Side chains at a minibinder interface with a Weissella capsid protein

A surface built largely from strands and loops presents a mixed chemical problem. Exposed rings and other nonpolar groups lie beside carboxylates and backbone groups that are costly to strip of water. Such a site, on a capsid protein from Weissella (possibly a single domain of it), was the target of a helical minibinder of 94 residues. Every structure and binding outcome described here came from computation, and none from experiment.

Target sequence: MDLLNQLAKKVNQLDLSEPLTKSNINADYKFGIYTLPGSKIVEEDMAGNQEKLIPIEIAYRSNDYTKATNMLTQVSDMLNNLSQLDTDESYSFNRLDIEPQPYATGLMINDEGVFLLDFSVTITTKKERVYD

Starting binder sequence: GPHDARIAELKEILYQLQVAAAPLQAQAQPLQAKHDALEAEKDAMGNDQPDEMVDEYYRVKKVLRKLQAKLDPYDKAIFATIARIKELQAEDNN

Computed backbone of the complex, before any changes:
Amino acid sequence: MDLLNQLAKKVNQLDLSEPLTKSNINADYKFGIYTLPGSKIVEEDMAGNQEKLIPIEIAYRSNDYTKATNMLTQVSDMLNNLSQLDTDESYSFNRLDIEPQPYATGLMINDEGVFLLDFSVTITTKKERVYD
Amino acid sequence: GPHDARIAELKEILYQLQVAAAPLQAQAQPLQAKHDALEAEKDAMGNDQPDEMVDEYYRVKKVLRKLQAKLDPYDKAIFATIARIKELQAEDNN
Repeated sequence: MDLLNQLAKKVNQLDLSEPLTKSNINADYKFGIYTLPGSKIVEEDMAGNQEKLIPIEIAYRSNDYTKATNMLTQVSDMLNNLSQLDTDESYSFNRLDIEPQPYATGLMINDEGVFLLDFSVTITTKKERVYD
Repeated sequence: GPHDARIAELKEILYQLQVAAAPLQAQAQPLQAKHDALEAEKDAMGNDQPDEMVDEYYRVKKVLRKLQAKLDPYDKAIFATIARIKELQAEDNN
């Protein structure tokens, strides 16, 4: 399932100053996307197709509060308007629900702050149907 | 250098901001450590995340976000003050 890679691809189309990668933020990674705890099945049909809610976070490390919050607001605006997402066919994209505002954590890594954007994606996992 | 008096003034402002933010930062620090530990546990568990761990993670995250909202004006001012000090130091050093 390539969900995080496809989301990162969409964000990177904004031509931002740092590429988004599938990584946690730390001293080596400045701009990262990853899942949060609490992925859950919100619906399952009789054929075993499952609708899943996947909580996701984008993190950015910066020493410029205004630039970081403006950049993550651009990301938030693009994600909020996202209606389609390419997939590796292991799932289908249903919708994305985004938290209202990016925010600073108050943490410092290498004299830079950490800024977060939280959202969730709902997908359907596809199952092969058995006729027996 | 030419900006010594200005830099000293900004360092005093920075100190006062840090003193004012310190009680909220002290409340946030152990919660941040718990939050980060629970995120690391999620990475180790894959699909077998216990409901109690998930509930605790979001309880901690909710309290942290309230503290972070109170810290936000201090963080904004602290970052701006540090940036201005660094800018003036660079001008003095070329």

Each mutant was made from the running best, initially the starting binder, and compared with it. All replacements were in the binder.

The first mutant combined p.Tyr57Ile and p.Asp72Val in helix 2. Tyr57 had rested on target Pro37, while Asp72 had lain against target Tyr65 and hydrogen-bonded to it. The predicted verdict was strongly destabilizing for binding. No reliable bound arrangement emerged. Losing the ring, the hydrogen bond or both could have been responsible.

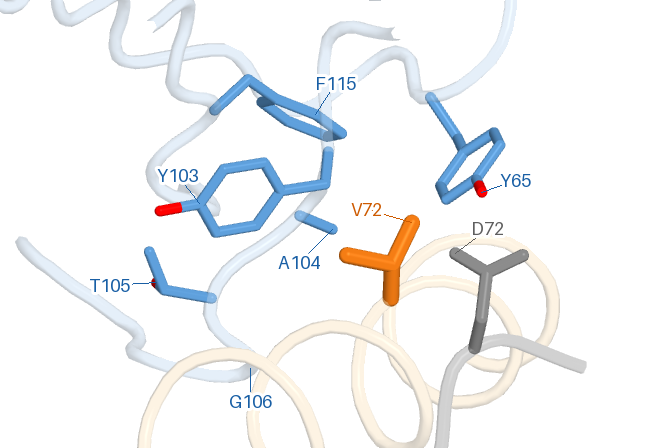
The p.Asp72Val replacement, overlaid on the earlier pose near target Tyr65 and Phe115, with the old side chain gray, the new one orange and target residues blue. Here and below, any dashes link polar atoms that lie close in one sampled model; the text goes by what most predictions agree on, which may be fewer bonds.

The replacement p.Lys86Ile changed a helix 2 residue that had no persistent contact with the target. With it, the binder was predicted to grip far more loosely than the running best, and it could not be placed with confidence. The starting contacts did not explain this, although attraction to nearby target Asp111 may have mattered.

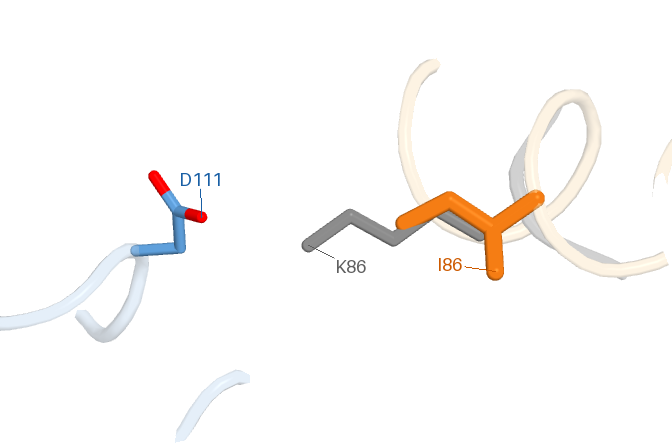
The p.Lys86Ile replacement, overlaid on the earlier pose near target Asp111.

In p.Arg65Val, a helix 2 arginine that lay against target Tyr103 became a short, branched residue. What this did to predicted binding was weaken it greatly. The complex became uncertain, perhaps because valine lacked the reach and charge to serve a tyrosine with acidic neighbors.

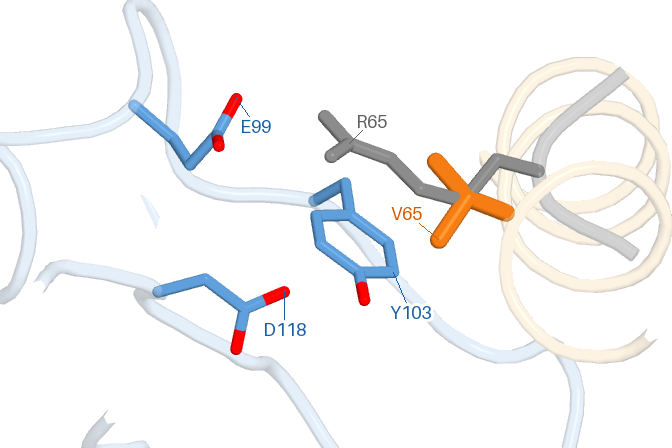
The p.Arg65Val replacement, overlaid on the earlier pose near target Glu99, Tyr103 and Asp118.

On helix 1, p.Glu39Gly removed a carboxylate that sat close to the like charge of target Glu57. The computed verdict was strongly destabilizing, with no dependable pose. Removing the repulsion was evidently not enough. Glycine offered no side chain for packing and may also have loosened the helix.

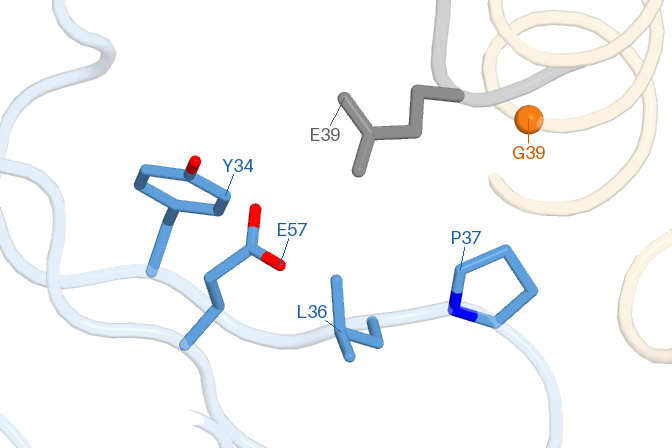
The p.Glu39Gly replacement, overlaid on the earlier pose near target Tyr34, Leu36, Pro37 and Glu57.

With p.Glu39Phe, the same glutamate beside target Glu57 became aromatic. The binder was now expected to grip far more tightly, and this mutant became the running best. Phe39 settled against target Tyr34, Leu36 and Pro37. Since glycine had also removed the charge, the gain probably depended on covering this nonpolar patch with a residue better suited to a helix.

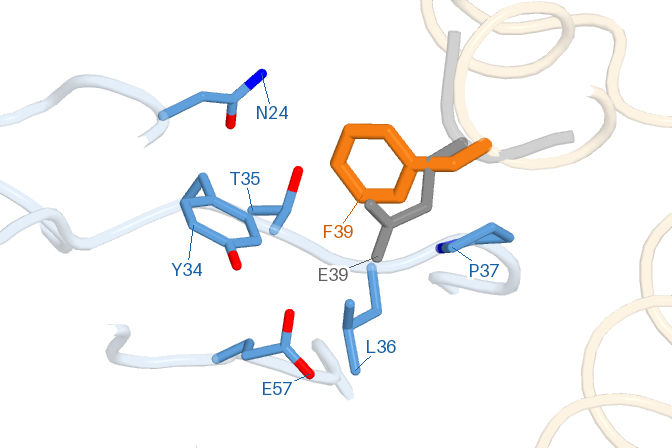
The p.Glu39Phe replacement with target Tyr34, Leu36, Pro37 and Glu57.

The replacement p.Tyr58Val removed a helix 2 ring that touched target Pro37 and hydrogen-bonded to its backbone. Its effect on modelled binding was to weaken it. Val58 made no lasting target contact, presumably because it was too short and had no hydroxyl to offer.

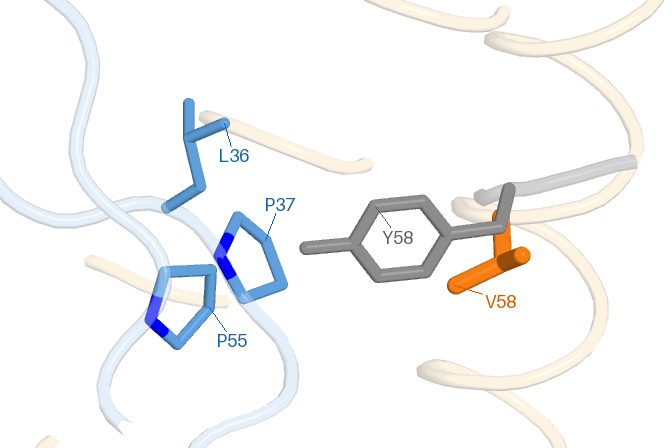
The p.Tyr58Val replacement with target Leu36, Pro37 and Pro55.

Next, p.Arg65Lys was paired with p.Gln68Arg on helix 2. In the running best, Arg65 formed a salt bridge with target Glu99 and touched target Tyr103. Gln68 lay on target Tyr103 and Thr105 and hydrogen-bonded to the latter's backbone. The pair was predicted to be destabilizing. Lys65 kept the arginine's contacts, while Arg68 kept those to Thr105 but left Tyr103. Poorer coverage of that ring was a plausible cause, though neither replacement was tested alone.

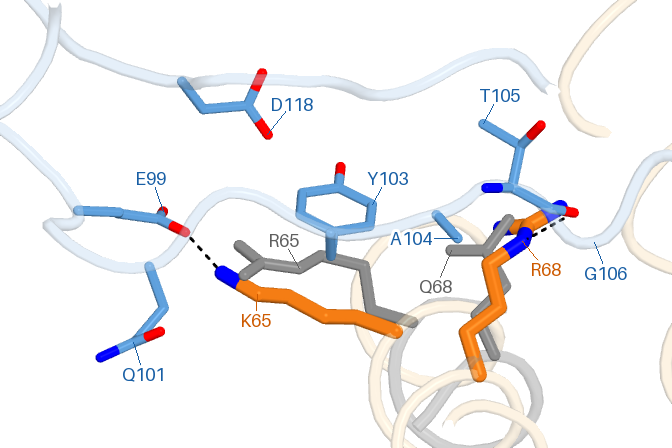
The p.Arg65Lys and p.Gln68Arg replacements with target Glu99, Tyr103, Thr105 and Asp118.

In p.Lys76Trp, a helix 2 lysine resting on target Tyr65 became a bulky aromatic residue. The computed grip was far looser than that of the running best. Trp76 still touched Tyr65, but contacts shifted elsewhere. Binder Gln32 left target Leu107, and binder Gln68 exchanged its contact with target Tyr103 and its bond to Thr105 for contact with Ala104 and a bond to the Gly106 backbone. The indole may have nudged the binder out of position.

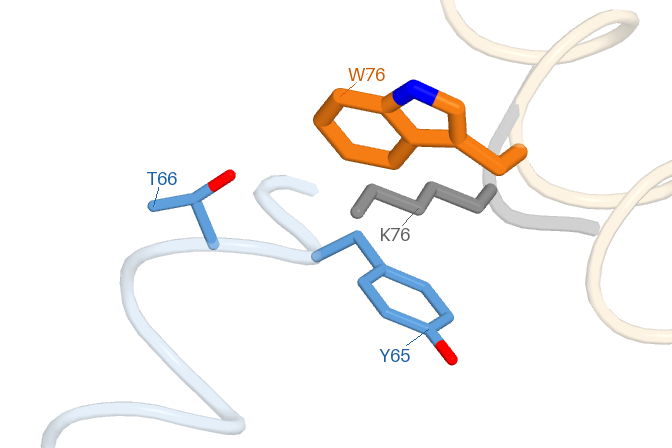
The p.Lys76Trp replacement with target Tyr65 and Thr66.

The mutant carrying p.Val54Tyr and p.Tyr57Phe altered helix 2 residues that touched target Gly38 and Pro37, respectively. What the pair did to predicted binding was weaken it. Tyr54 spread over target Gly38, Ser39, Lys40, Leu53 and Pro55, and Phe57 met target Leu36 and Pro37. Binder Gln49 and Met53 also gained contacts. However, binder Tyr58 lost both its packing and its hydrogen bond at target Pro37, which may have outweighed all the added surface.

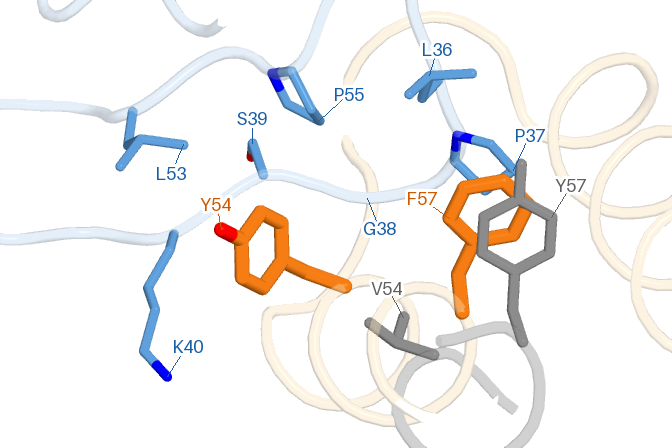
The p.Val54Tyr and p.Tyr57Phe replacements with target Leu36, Pro37, Gly38, Leu53 and Pro55.

Another helix 2 mutant joined p.Gln68Asn to p.Phe79Gln. Gln68 had engaged target Tyr103 and Thr105, and Phe79 had nestled among target Asn63, Tyr65, Met108, Gly113 and Phe115. The modelled verdict was strongly destabilizing, and no trustworthy complex formed. A polar amide probably suited the largely nonpolar surroundings of Phe79 poorly, but shortening residue 68 could also have contributed.

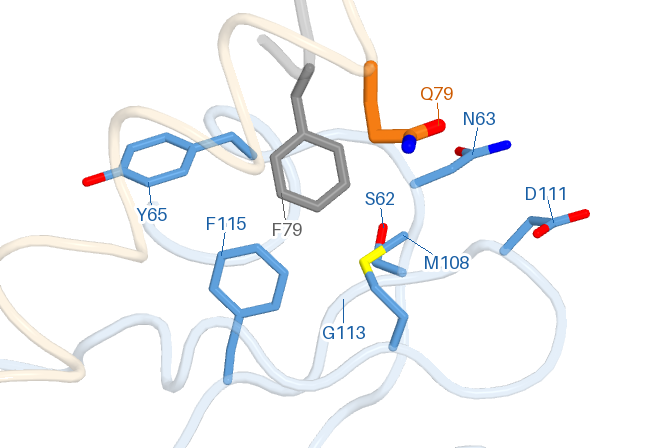
The p.Phe79Gln replacement, overlaid on the earlier pose near target Tyr65, Met108 and Phe115.

The replacement p.Lys42Asp reversed a charge on helix 1. Lys42 had hydrogen-bonded to the side chain and backbone of target Thr35 and lain along Thr35, Leu36 and Pro37. The binder was predicted to grip about as tightly as the running best, which was retained. Asp42 touched only Pro37, and binder loop residue Gln49 lost its bond to the backbone of target Gly38. These hydrogen bonds apparently added little, perhaps because water could replace them.

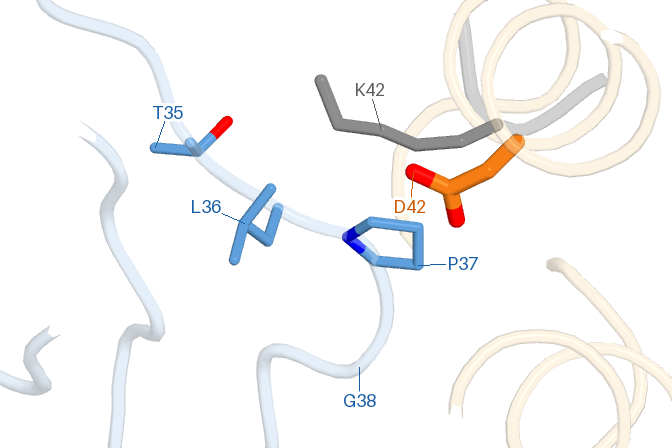
The p.Lys42Asp replacement with target Thr35, Leu36, Pro37 and Gly38.

With p.Arg65Asn, the arginine that paired with target Glu99 and leaned on target Tyr103 became a short, neutral amide. The effect on computed binding was to weaken it. Asn65 only grazed target Gln101 and Pro102. Binder Lys61 and Gln68 also lost interactions with Tyr103, and binder Phe79 left target Met108, suggesting that the arginine helped seat much of helix 2.

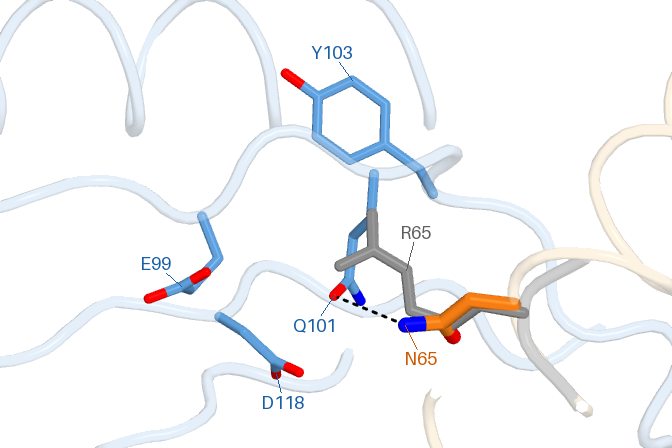
The p.Arg65Asn replacement with target Glu99, Gln101, Tyr103 and Asp118.

The pair p.Gln32Phe and p.Asp72Met involved both helices. Gln32, on helix 1, had touched target Leu107, and Asp72 had hydrogen-bonded to target Tyr65. The predicted verdict was destabilizing. Phe32 moved to target Thr105 and Gly106, Met72 touched Tyr65 without the hydrogen bond, and binder Gln68 gained contact with target Ala104. The cost may have come from losing that bond or from leaving Leu107.

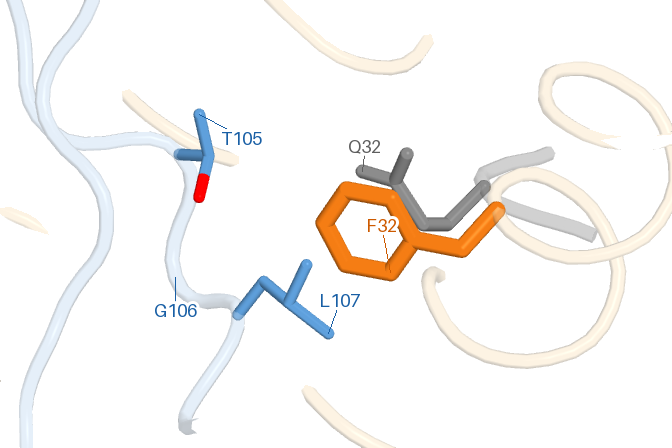
The p.Gln32Phe replacement with target Thr105, Gly106 and Leu107.

The mutant with p.Gln32Arg and p.Gln68Phe changed the glutamine on target Leu107 and the one that covered target Tyr103 and Thr105 while bonding to the Thr105 backbone. It was expected to grip more tightly and became the running best, with Phe39 retained. Phe68 lay on Tyr103 and Thr105, while Arg32 kept the Leu107 contact and hydrogen-bonded to the Thr105 backbone. The two may have divided the packing and polar roles of Gln68 between them, but neither could be credited alone.

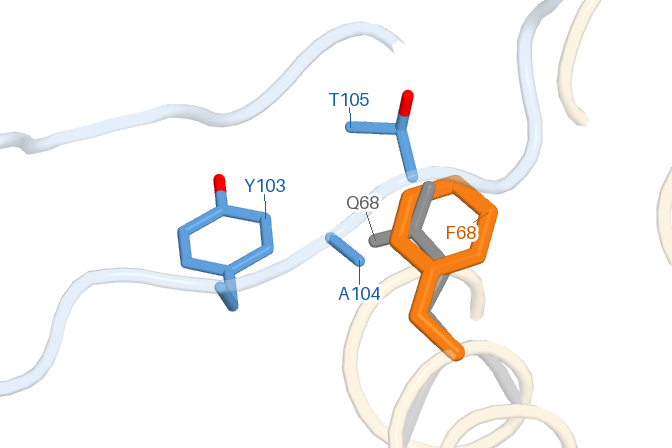
The p.Gln68Phe replacement with target Tyr103, Ala104 and Thr105.

Then p.Lys42Leu was combined with p.Asp75Tyr. Lys42 had bonded to target Thr35 and touched Leu36 and Pro37, whereas Asp75, on helix 2, only brushed target Ala104 and Gly106. What the pair did to predicted binding was leave it about as it was, and neither was carried forward. Leu42 kept only the Pro37 contact, and Tyr75 lay across target Ala104, Thr105 and Gly106. Both effects may have been small, or they may have cancelled.

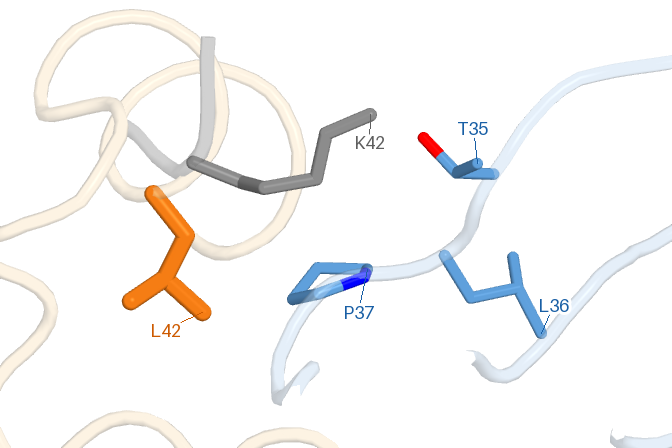
The p.Lys42Leu replacement with target Thr35, Leu36 and Pro37.

The combination of p.Lys42Arg and p.Lys76Trp replaced the lysines at target Thr35 and Tyr65, respectively. The computed verdict was strongly destabilizing. Arg42 preserved the Thr35 hydrogen bonds and touched target Pro37, though no longer Leu36. Trp76 stayed on Tyr65, but binder Phe79 lost target Phe115. Tryptophan was the likelier cause, since it had incurred a large penalty alone and position 42 had appeared tolerant.

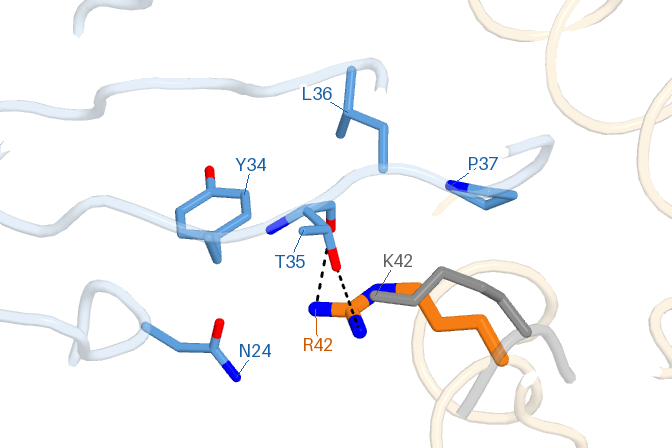
The p.Lys42Arg replacement with target Tyr34, Thr35, Leu36 and Pro37.

The replacement p.Arg65Asn recurred in the binder carrying Arg32 and Phe68, where Arg65 touched target Tyr103 and bonded to the backbone of target Gln101. The modelled grip was looser than that of the running best. Asn65 found no consistent partner, and binder Lys61 again lost its hydrogen bond to Tyr103, although binder Asp75 gained one to the backbone of target Gly106. Asparagine seemed too short in either setting.

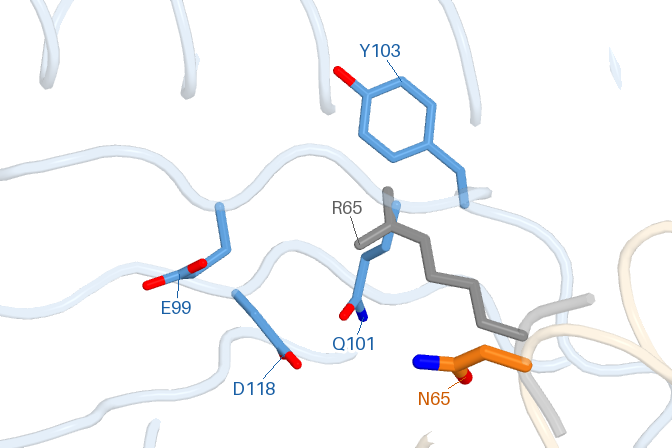
The p.Arg65Asn replacement beside target Glu99, Gln101, Tyr103 and Asp118.

In p.Asp75Thr, the aspartate that skimmed target Ala104 and Gly106 became a small, neutral residue. Its effect on predicted binding was to strengthen it, and the replacement was kept. Thr75 fitted against target Tyr65 and Gly106. Binder Gln25 gained a bond to the Gly106 backbone, and binder Ile78 and Lys42 gained packing against target Met108 and Thr35, respectively, while binder Phe79 left target Gly113. Threonine was probably easier to bury than a carboxylate, allowing a closer fit.

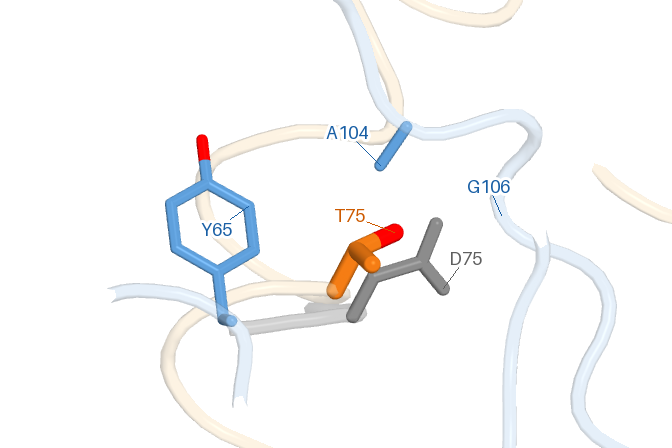
The p.Asp75Thr replacement with target Tyr65, Ala104 and Gly106.

This mutant ranked best overall. It carried p.Gln32Arg, p.Glu39Phe, p.Gln68Phe and p.Asp75Thr, and it was predicted to bind far better than the starting binder, through a confidently modelled interface.

Final binder sequence: GPHDARIAELKEILYQLQVAAAPLQAQAQPLRAKHDALFAEKDAMGNDQPDEMVDEYYRVKKVLRKLFAKLDPYTKAIFATIARIKELQAEDNN

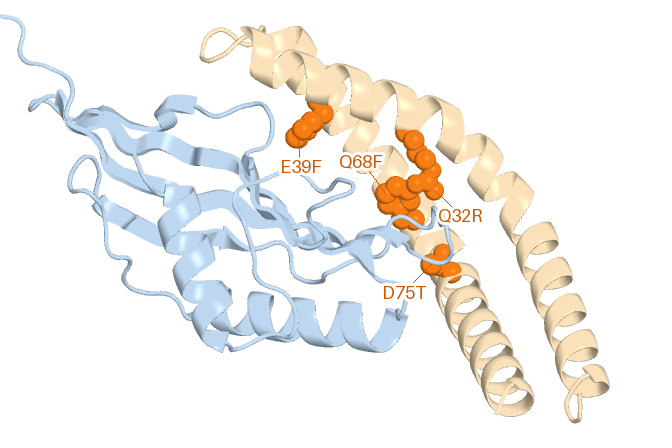
The whole final complex, with the target pale blue, the binder pale orange and the side chains that differ from the start shown as orange spheres.

The predictions favored aromatic side chains over the target's nonpolar patches. Binder Phe39, Tyr57 and Tyr58 gathered around target Pro37, binder Phe68 covered target Tyr103 and Thr105, and binder Phe79 sat among target Tyr65, Met108 and Phe115. Single replacements supported the rings at 39 and 58, whereas evidence for the others came from paired changes, with Phe68 favored in company with Arg32. At binder position 75, small, neutral threonine was preferred to aspartate.

The favored design also met the target's acids with long, positive side chains. Binder Arg65 paired with target Glu99 and Asp118, binder Lys86 with target Asp111, and binder Lys61, which was never varied, with target Glu57 and Asp118. Binder Asp72 kept its hydrogen bond to target Tyr65, and both paired mutants that removed it fared worse. Within the binder, the predictions allowed latitude at position 42 but argued against glutamate or glycine at 39, short side chains at 58 and 65, tryptophan at 76, isoleucine at 86, and added bulk that displaced Tyr58.